# Designing a minibinder against a Rhodanobacter ASCH domain

The target is an ASCH domain-containing protein from an unclassified Rhodanobacter.

Target sequence: MSTKSARIDYLAAALSAQFPARSVTRTFRMHTERPDSELEPGLFTVLGNGVADYPYEHSDYGPGLDAPAQTELGALRLIVTGQIKLAEGTEGAQVEAAEFDMLADLEAFANAAIGDDKLVTLRLLNARQSAQLDAPYGWIHTEWLLPLLEE

Starting binder: SKPLITDEEFEEEMEEFEEELEEELEEFFEEVKDSKDIKKILADALDIFAFKVGQVAQFLEENNVGGNFKENKRRLAKVFIRVTKEGLLEILAQ

Folding the sequences together gives this model.
């Protein structure tokens, strides 16, 4: 197993350990292909999303003015999706609230990751929601960056 | 193809790079201790680390030091993780 794949597996295991009431998987499937038992408590799917060079140009403390930055630092791009099914007849605003609850869990995970040497560099970059289009189903899509300090 | 420095000279320089990284990160975290923008703080700290890694790479090339650059990067990573974890946890405790 590659070091990158092992790091993603490690992240998924850590997420599962922090939120045992939810389900966590490494394989994305459409909600129509998931049993209600996985969707009802909220299901996170952790996915690799490619690799990147670490971007220097987003900070005031980057490379000095005297030398152009060339990073020797790679980063793993990740997606974490959330999927949930609420009771039939649930209104879109209630679906939206459940989606925000899943996002809050991911934000808490990002903070907890600071205490884990293998995940301390993990950054949550952005999040999107379903816009209530599929009630009583909800989903979130989050994008992450994990700089690989030793690679 | 021959190294231009001894193993002892190399080790002294690596120890200096490690100390410089630690000092730069400590100064950075003192400067940002009142910030709540964790994403920017982490990005800035990673830039400091990436710059130091680049300096080590340049030093190795200038002195024809072969070997496992990954191990040298690993040494800097240990400093980064320790100092940055401490700094971020302190900010979060506020």
């Amino acid at each position: 197993m590659s070091t990158k794949s092992a790091r993603i597996d490690y992240l998924a295991a850590a997420l599962s350990a922090q939120f045992p009431a939810r389900s966590v998987t490494r394989t994305f499937r459409m909600h129509t292909e998931r049993p209600d038992s996985e969707l009802e408590p909220g299901l996170f799917t952790v996915l690799g999303n490619g690799v990147a060079d670490y971007p220097y140009e987003h900070s005031d403390y980057g490379p000095g003015l005297d030398a152009p930055a060339q990073t020797e630092l790679g980063a793993l791009r990740l997606i974490v999706t959330g999927q949930i099914k609420l009771a039939e007849g649930t209104e879109g605003a209630q679906v939206e609230a459940a989606e925000f609850d899943m996002l809050a869990d991911l934000e808490a995970f990002a903070n907890a990751a600071i205490g884990d040497d293998k995940l301390v560099t993990l950054r949550l970059l952005n999040a999107r929601q379903s816009a209530q289009l599929d009630a009583p189903y909800g989903w979130i899509h989050t994008e992450w960056l994990l700089p690989l300090l030793e690679e | 193809s021959k190294p231009l420095i001894t193993d002892e000279e190399f080790e002294e320089e690596m120890e200096e790079f490690e100390e410089e990284l630690e000092e730069e990160l400590e100064e950075f975290f003192e400067e940002v201790k009142d910030s709540k923008d964790i994403k920017k703080i982490l990005a800035d700290a990673l830039d400091i680390f990436a710059f130091k890694v680049g300096q080590v790479a340049q030093f190795l090339e200038e002195n024809n030091v072969g070997g496992n650059f990954k191990e040298n990067k690993r040494r800097l990573a240990k400093v980064f993780i320790r100092v940055t974890k401490e700094g971020l946890l302190e900010i979060l405790a506020q």

However plausible they seem, all structures and binding effects here are computed predictions, not measurements.

## Along the binder's second helix

Problem: The baseline, the best design so far, is the starting binder. Its Ala43, in helix 2, hydrogen-bonds through its backbone to the target's Tyr54. Is A43R favourable or unfavourable for binding?

Solution: Neither; it is predicted to be neutral, and the baseline stands. Arginine lies against the target's His58 and Arg123, but repulsion from Arg123 may cancel that benefit. The bond to Tyr54 disappears, as does contact between binder Leu92 and target Ile114.

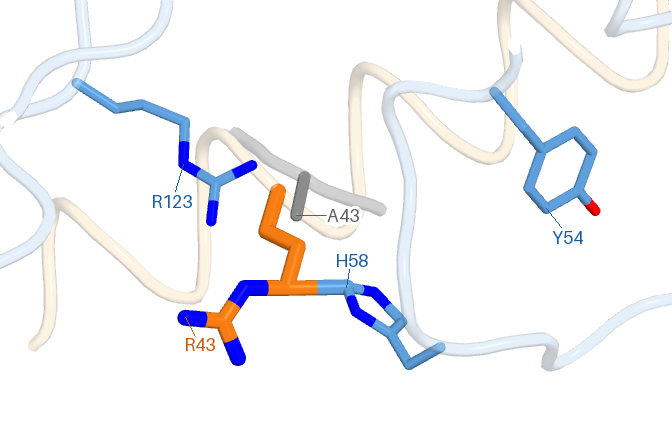
A43R beside the target's Tyr54, His58 and Arg123, with the old side chain gray, the new one orange and target residues blue. These views use one predicted model apiece and draw its polar contacts as dashes; a bond that most other predictions lack is treated as absent in the text.

Problem: Binder Ile38 only grazes the target's Ile114. How would I38L change the interaction?

Solution: In the model, it likely wouldn't. Leucine brushes the target's Asn111 and Ile114, probably too lightly for its shape to matter. Binder Lys39 loses its hydrogen bond to the backbone of target Leu124, at no apparent net cost.

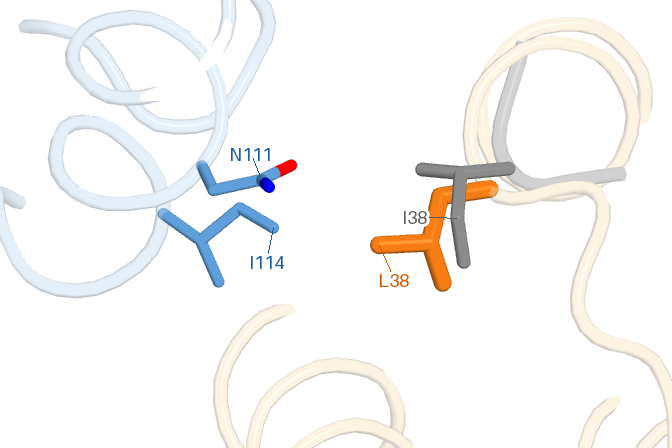
I38L with the target's Asn111 and Ile114.

Problem: Binder Ala57 sits just within reach of the target's Glu72. Is A57L a gain or a loss?

Solution: Seemingly a wash, by prediction. Leucine does settle against Glu72, but a greasy side chain may earn little beside a charged loop residue.

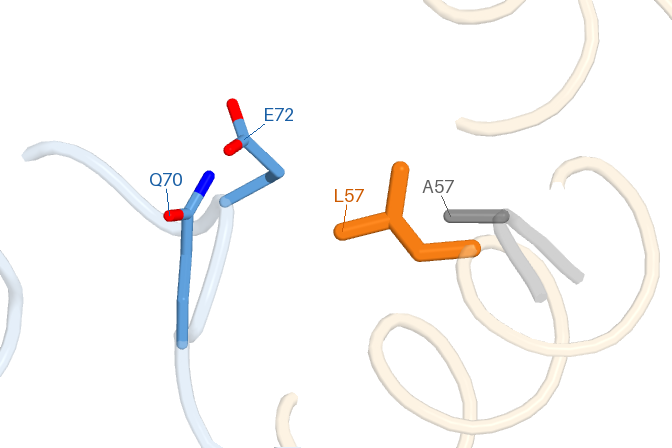
A57L with the target's Gln70 and Glu72.

Problem: Binder Phe51 rests on the target's Pro63, and its backbone hydrogen-bonds to target Tyr56. How is binding affected by F51Y?

Solution: Predicted binding hardly moves. Tyrosine keeps the Pro63 contact but loses the bond to Tyr56. Either aromatic ring seems able to cover the proline, and the added hydroxyl finds no partner on the target.

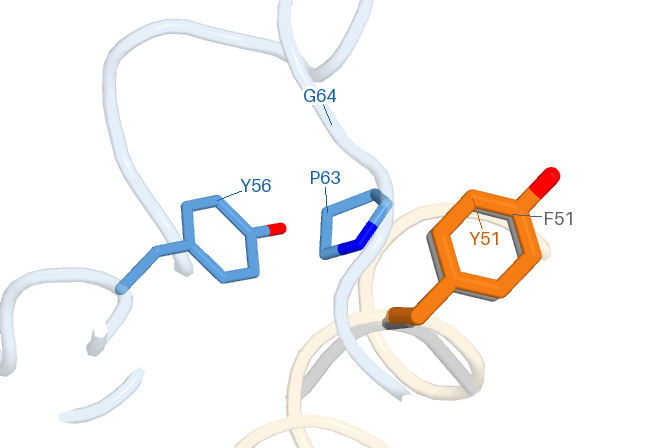
F51Y with the target's Tyr56, Pro63 and Gly64.

## Across the face of helices 2 and 3

Problem: Binder Phe80, in helix 3, lies against the target's Thr121 and Leu149. How does F80Y alter recognition?

Solution: Modelled recognition is essentially unchanged. Tyrosine holds on to Leu149 and gives up Thr121, which suggests that the ring is the useful part and the hydroxyl merely tolerated.

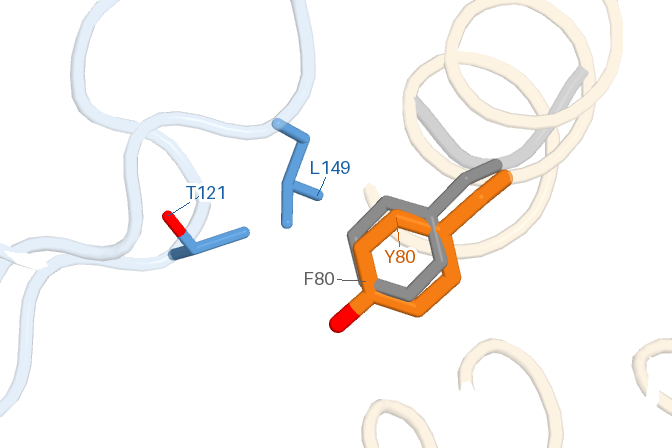
F80Y with the target's Thr121 and Leu149.

Problem: Binder Leu46, in helix 2, nestles among the target's Tyr54, Thr121 and Pro147. Is L46I favourable or unfavourable?

Solution: Neither; the prediction looks neutral. Isoleucine meets the same residues, so rearranging the same hydrophobic bulk apparently achieves little. Elsewhere, binder Phe51 picks up target Ala67, while binder Leu42 and Leu92 let go of target Arg123 and Ile114, respectively.

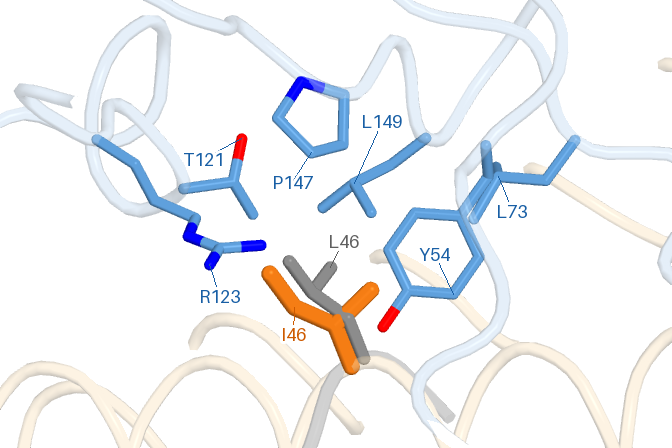
L46I with the target's Tyr54, Thr121, Pro147 and their neighbours.

Problem: Binder Lys85, in helix 3, runs along the target's Ile114 and Gly115 and forms a salt bridge with target Asp117. How would K85R change the interaction?

Solution: It is predicted to weaken it, so Lys85 stays. The variant cannot be placed reliably on the target, leaving no contacts to interpret. Since the charge is conserved, one possibility is that arginine's broad, flat tip fits poorly where the slimmer lysine lies.

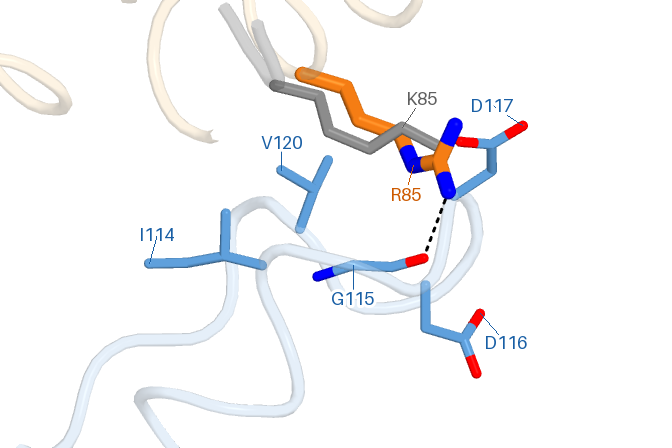
K85R with the target's Ile114, Gly115, Asp117 and their neighbours.

Problem: Binder Lys40, in helix 2, has no consistent contact with the target. Would you call K40Y a gain or a loss?

Solution: Seemingly neither, in the model. Tyrosine finds no lasting partner either, so its large ring presumably goes unused. The bond from binder Lys39 to target Leu124 drops out again.

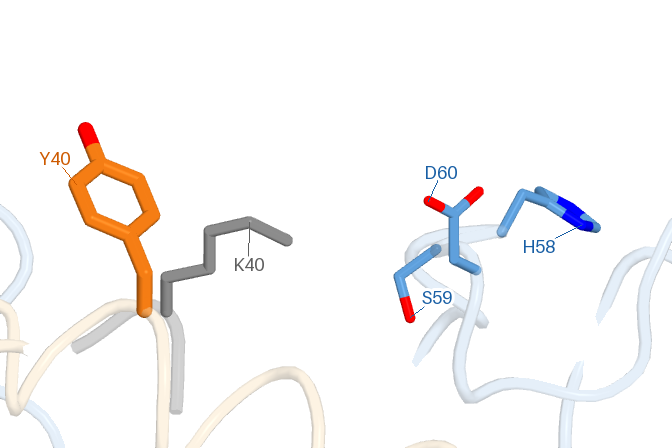
K40Y with the target's His58, Ser59 and Asp60.

Problem: Binder Leu42, in helix 2, leans on the target's Thr121 and Arg123. How is binding affected by L42H?

Solution: It isn't, really, as far as the prediction goes. Histidine keeps Thr121, leaves Arg123 and hydrogen-bonds to the backbone of target Val120. Binder Lys85 trades its contact with target Ile114 for a bond to the backbone of target Gly115, binder Leu92 reaches target Asn111, and binder Lys39 loses its bond to target Leu124. These exchanges may simply balance.

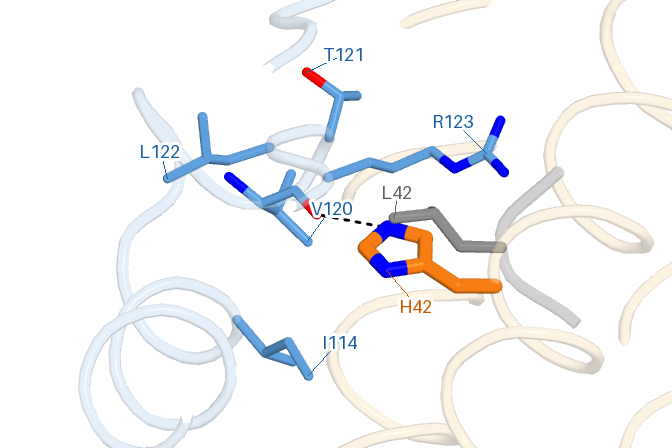
L42H with the target's Val120, Thr121, Arg123 and their neighbours.

Problem: Binder Ala50, also in helix 2, sits against the target's Tyr56. How does A50I alter recognition?

Solution: Predicted recognition stays about the same. Isoleucine touches the target's Tyr54 and Leu73 instead, while binder Phe49 loses Leu73. The larger side chain seems to take over its neighbour's contact, with little added overall.

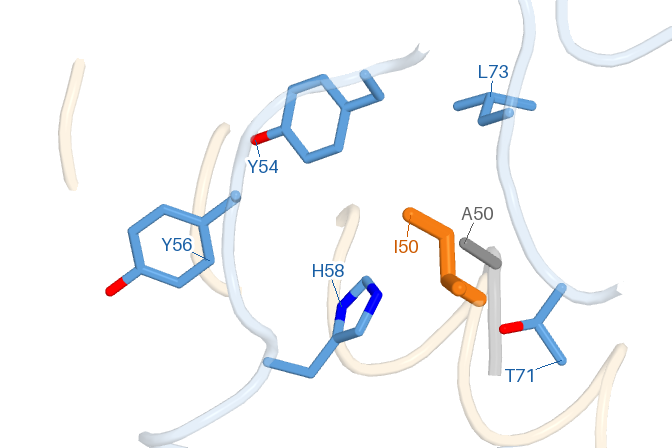
A50I with the target's Tyr54, Tyr56, Leu73 and their neighbours.

## Helix 3 around the target's Leu149

Problem: Binder Ile81 contacts the target's Asp117, Val120 and Leu149. Is I81L favourable or unfavourable?

Solution: Neither; its computed effect looks neutral. Leucine keeps Asp117 and Leu149 but misses Val120. Binder Ala50, Phe51 and Ala57 gain contacts, while binder Lys39, Leu42 and Lys85 lose some. The site appears to accept either hydrophobic shape, with offsetting adjustments elsewhere.

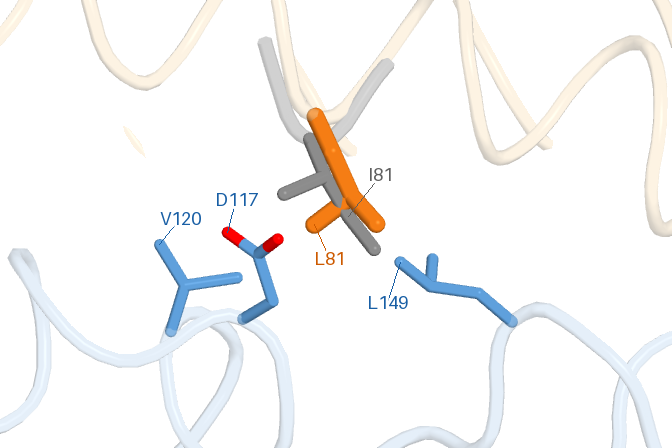
I81L with the target's Asp117, Val120 and Leu149.

Problem: Binder Lys73 hydrogen-bonds to the backbones of the target's Glu72 and Glu151. How would K73L change the interaction?

Solution: It would be expected to weaken it, and Lys73 is retained. The model finds no dependable binding arrangement for this variant. Leucine's side chain cannot donate hydrogen bonds and carries no positive charge to suit these acidic loops, so a likely explanation is that a link between them has been removed.

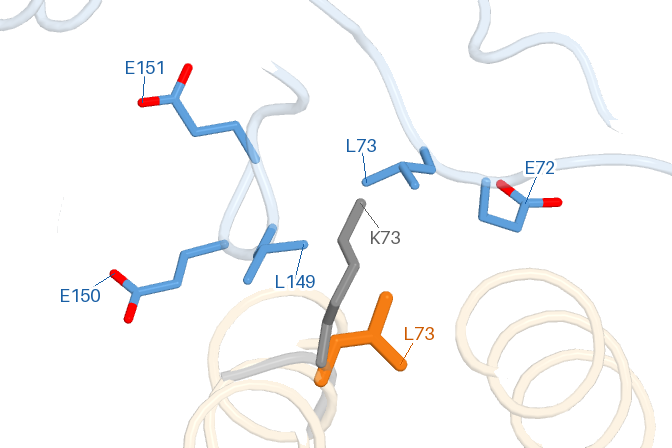
K73L laid onto the baseline's pose, with the target's Glu72, Leu73, Leu149, Glu150 and Glu151.

## Helix 2 beside the target's Thr121 and Arg123

Problem: The baseline is still the starting binder, with Leu42 against the target's Thr121 and Arg123. Is L42K a gain or a loss?

Solution: Seemingly a gain in predicted binding, and the variant becomes the baseline. Lysine lies along the target's Ile114 and Arg123 and hydrogen-bonds to the backbone of target Leu122. Binder Leu92 also reaches target Asn111. Histidine made a backbone bond here without benefit, so the advantage may come from lysine's long, flexible chain, which maintains packing while delivering its amino group to a different backbone site.

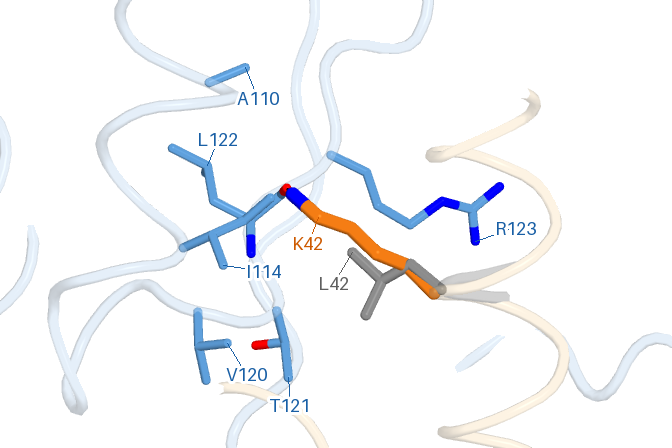
L42K with the target's Ile114, Thr121, Leu122, Arg123 and their neighbours.

Problem: In the baseline carrying L42K, binder Lys39 hydrogen-bonds to the backbone of target Leu124. How is binding affected by K39N?

Solution: Positively, the model predicts, and K39N joins the baseline. Asparagine keeps that bond and also settles against target Arg123, while binder Asp47 gains contact with target Tyr61. A short, neutral amide plausibly suits the spot because it can reach the backbone without bringing another positive charge near Arg123.

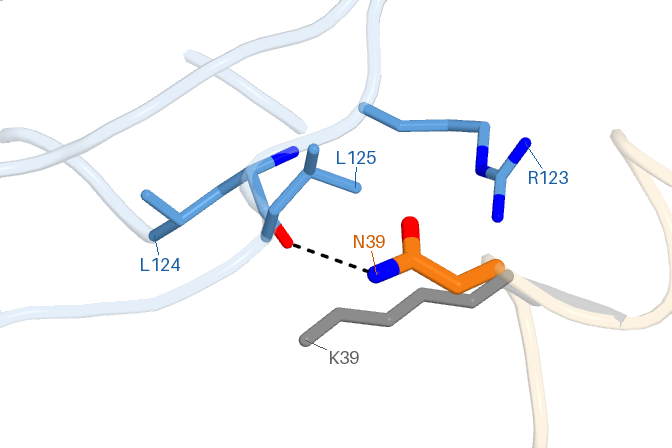
K39N with the target's Arg123, Leu124 and Leu125.

Problem: In the K39N/L42K baseline, binder Leu46 still sits among the target's Tyr54, Thr121 and Pro147. How does L46V alter recognition?

Solution: Modelled recognition improves, and L46V is carried forward. Valine keeps the same partners. Relative to this baseline, binder Lys42 gains target Thr121, and binder Asp44 and Asp47 gain hydrogen bonds to target Ser59, although binder Ala43 loses its backbone bond to Tyr54. Isoleucine, branched like valine but larger, was neutral, so smaller size may be what lets the helix seat better. That comparison is imperfect, because isoleucine was tried in the starting binder.

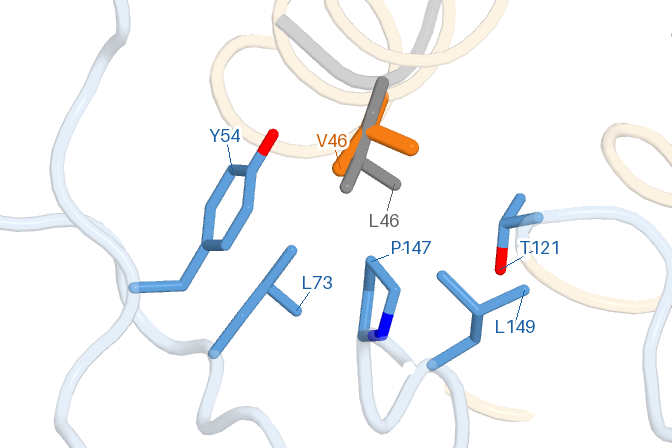
L46V with the target's Tyr54, Thr121, Pro147 and their neighbours.

## The interface as a whole

The best design overall is K39N/L42K/L46V. Its predicted binding is far better than the starting binder's, and its interface is modelled with confidence.

Final binder: SKPLITDEEFEEEMEEFEEELEEELEEFFEEVKDSKDINKIKADAVDIFAFKVGQVAQFLEENNVGGNFKENKRRLAKVFIRVTKEGLLEILAQ

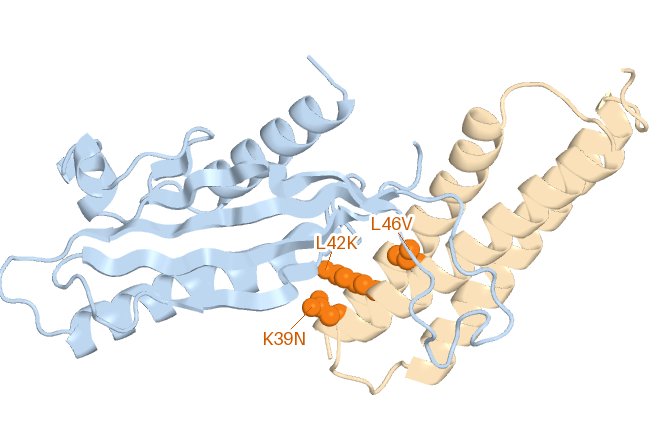
The final complex, with the target pale blue, the binder pale orange and the side chains that differ from the start as orange spheres.

In binder helix 2, the predictions favour side chains that bond to the target's backbone around Arg123: a short, neutral amide at 39 for target Leu124, and a long lysine at 42 for target Leu122. At 46 they favour a small hydrophobic residue against the target's Tyr54, Thr121 and Pro147.

In binder helix 3, they favour keeping lysine at 73, between the target's Glu72 and Glu151, and at 85, paired with target Asp117. Leucine at 73 and even the conservative arginine at 85 are the substitutions to avoid.

The rest of the modelled interface combines polar and hydrophobic contacts. Binder Asp44 and Asp47 bond to target Ser59, binder Phe28 and Ile48 cover target Tyr61, and binder Leu88, Leu89 and Leu92 gather around target Ile114, though none of these was varied. Binder Phe49, Phe80 and Ile81 surround target Leu149, and binder Phe51 covers target Pro63. Either aromatic ring tried serves at 51 and 80, as does either leucine or isoleucine at 81. Extra bulk at binder positions 40, 43, 50 and 57 brings no predicted benefit, so the predictions favour a close fit and well-placed hydrogen bonds over larger side chains.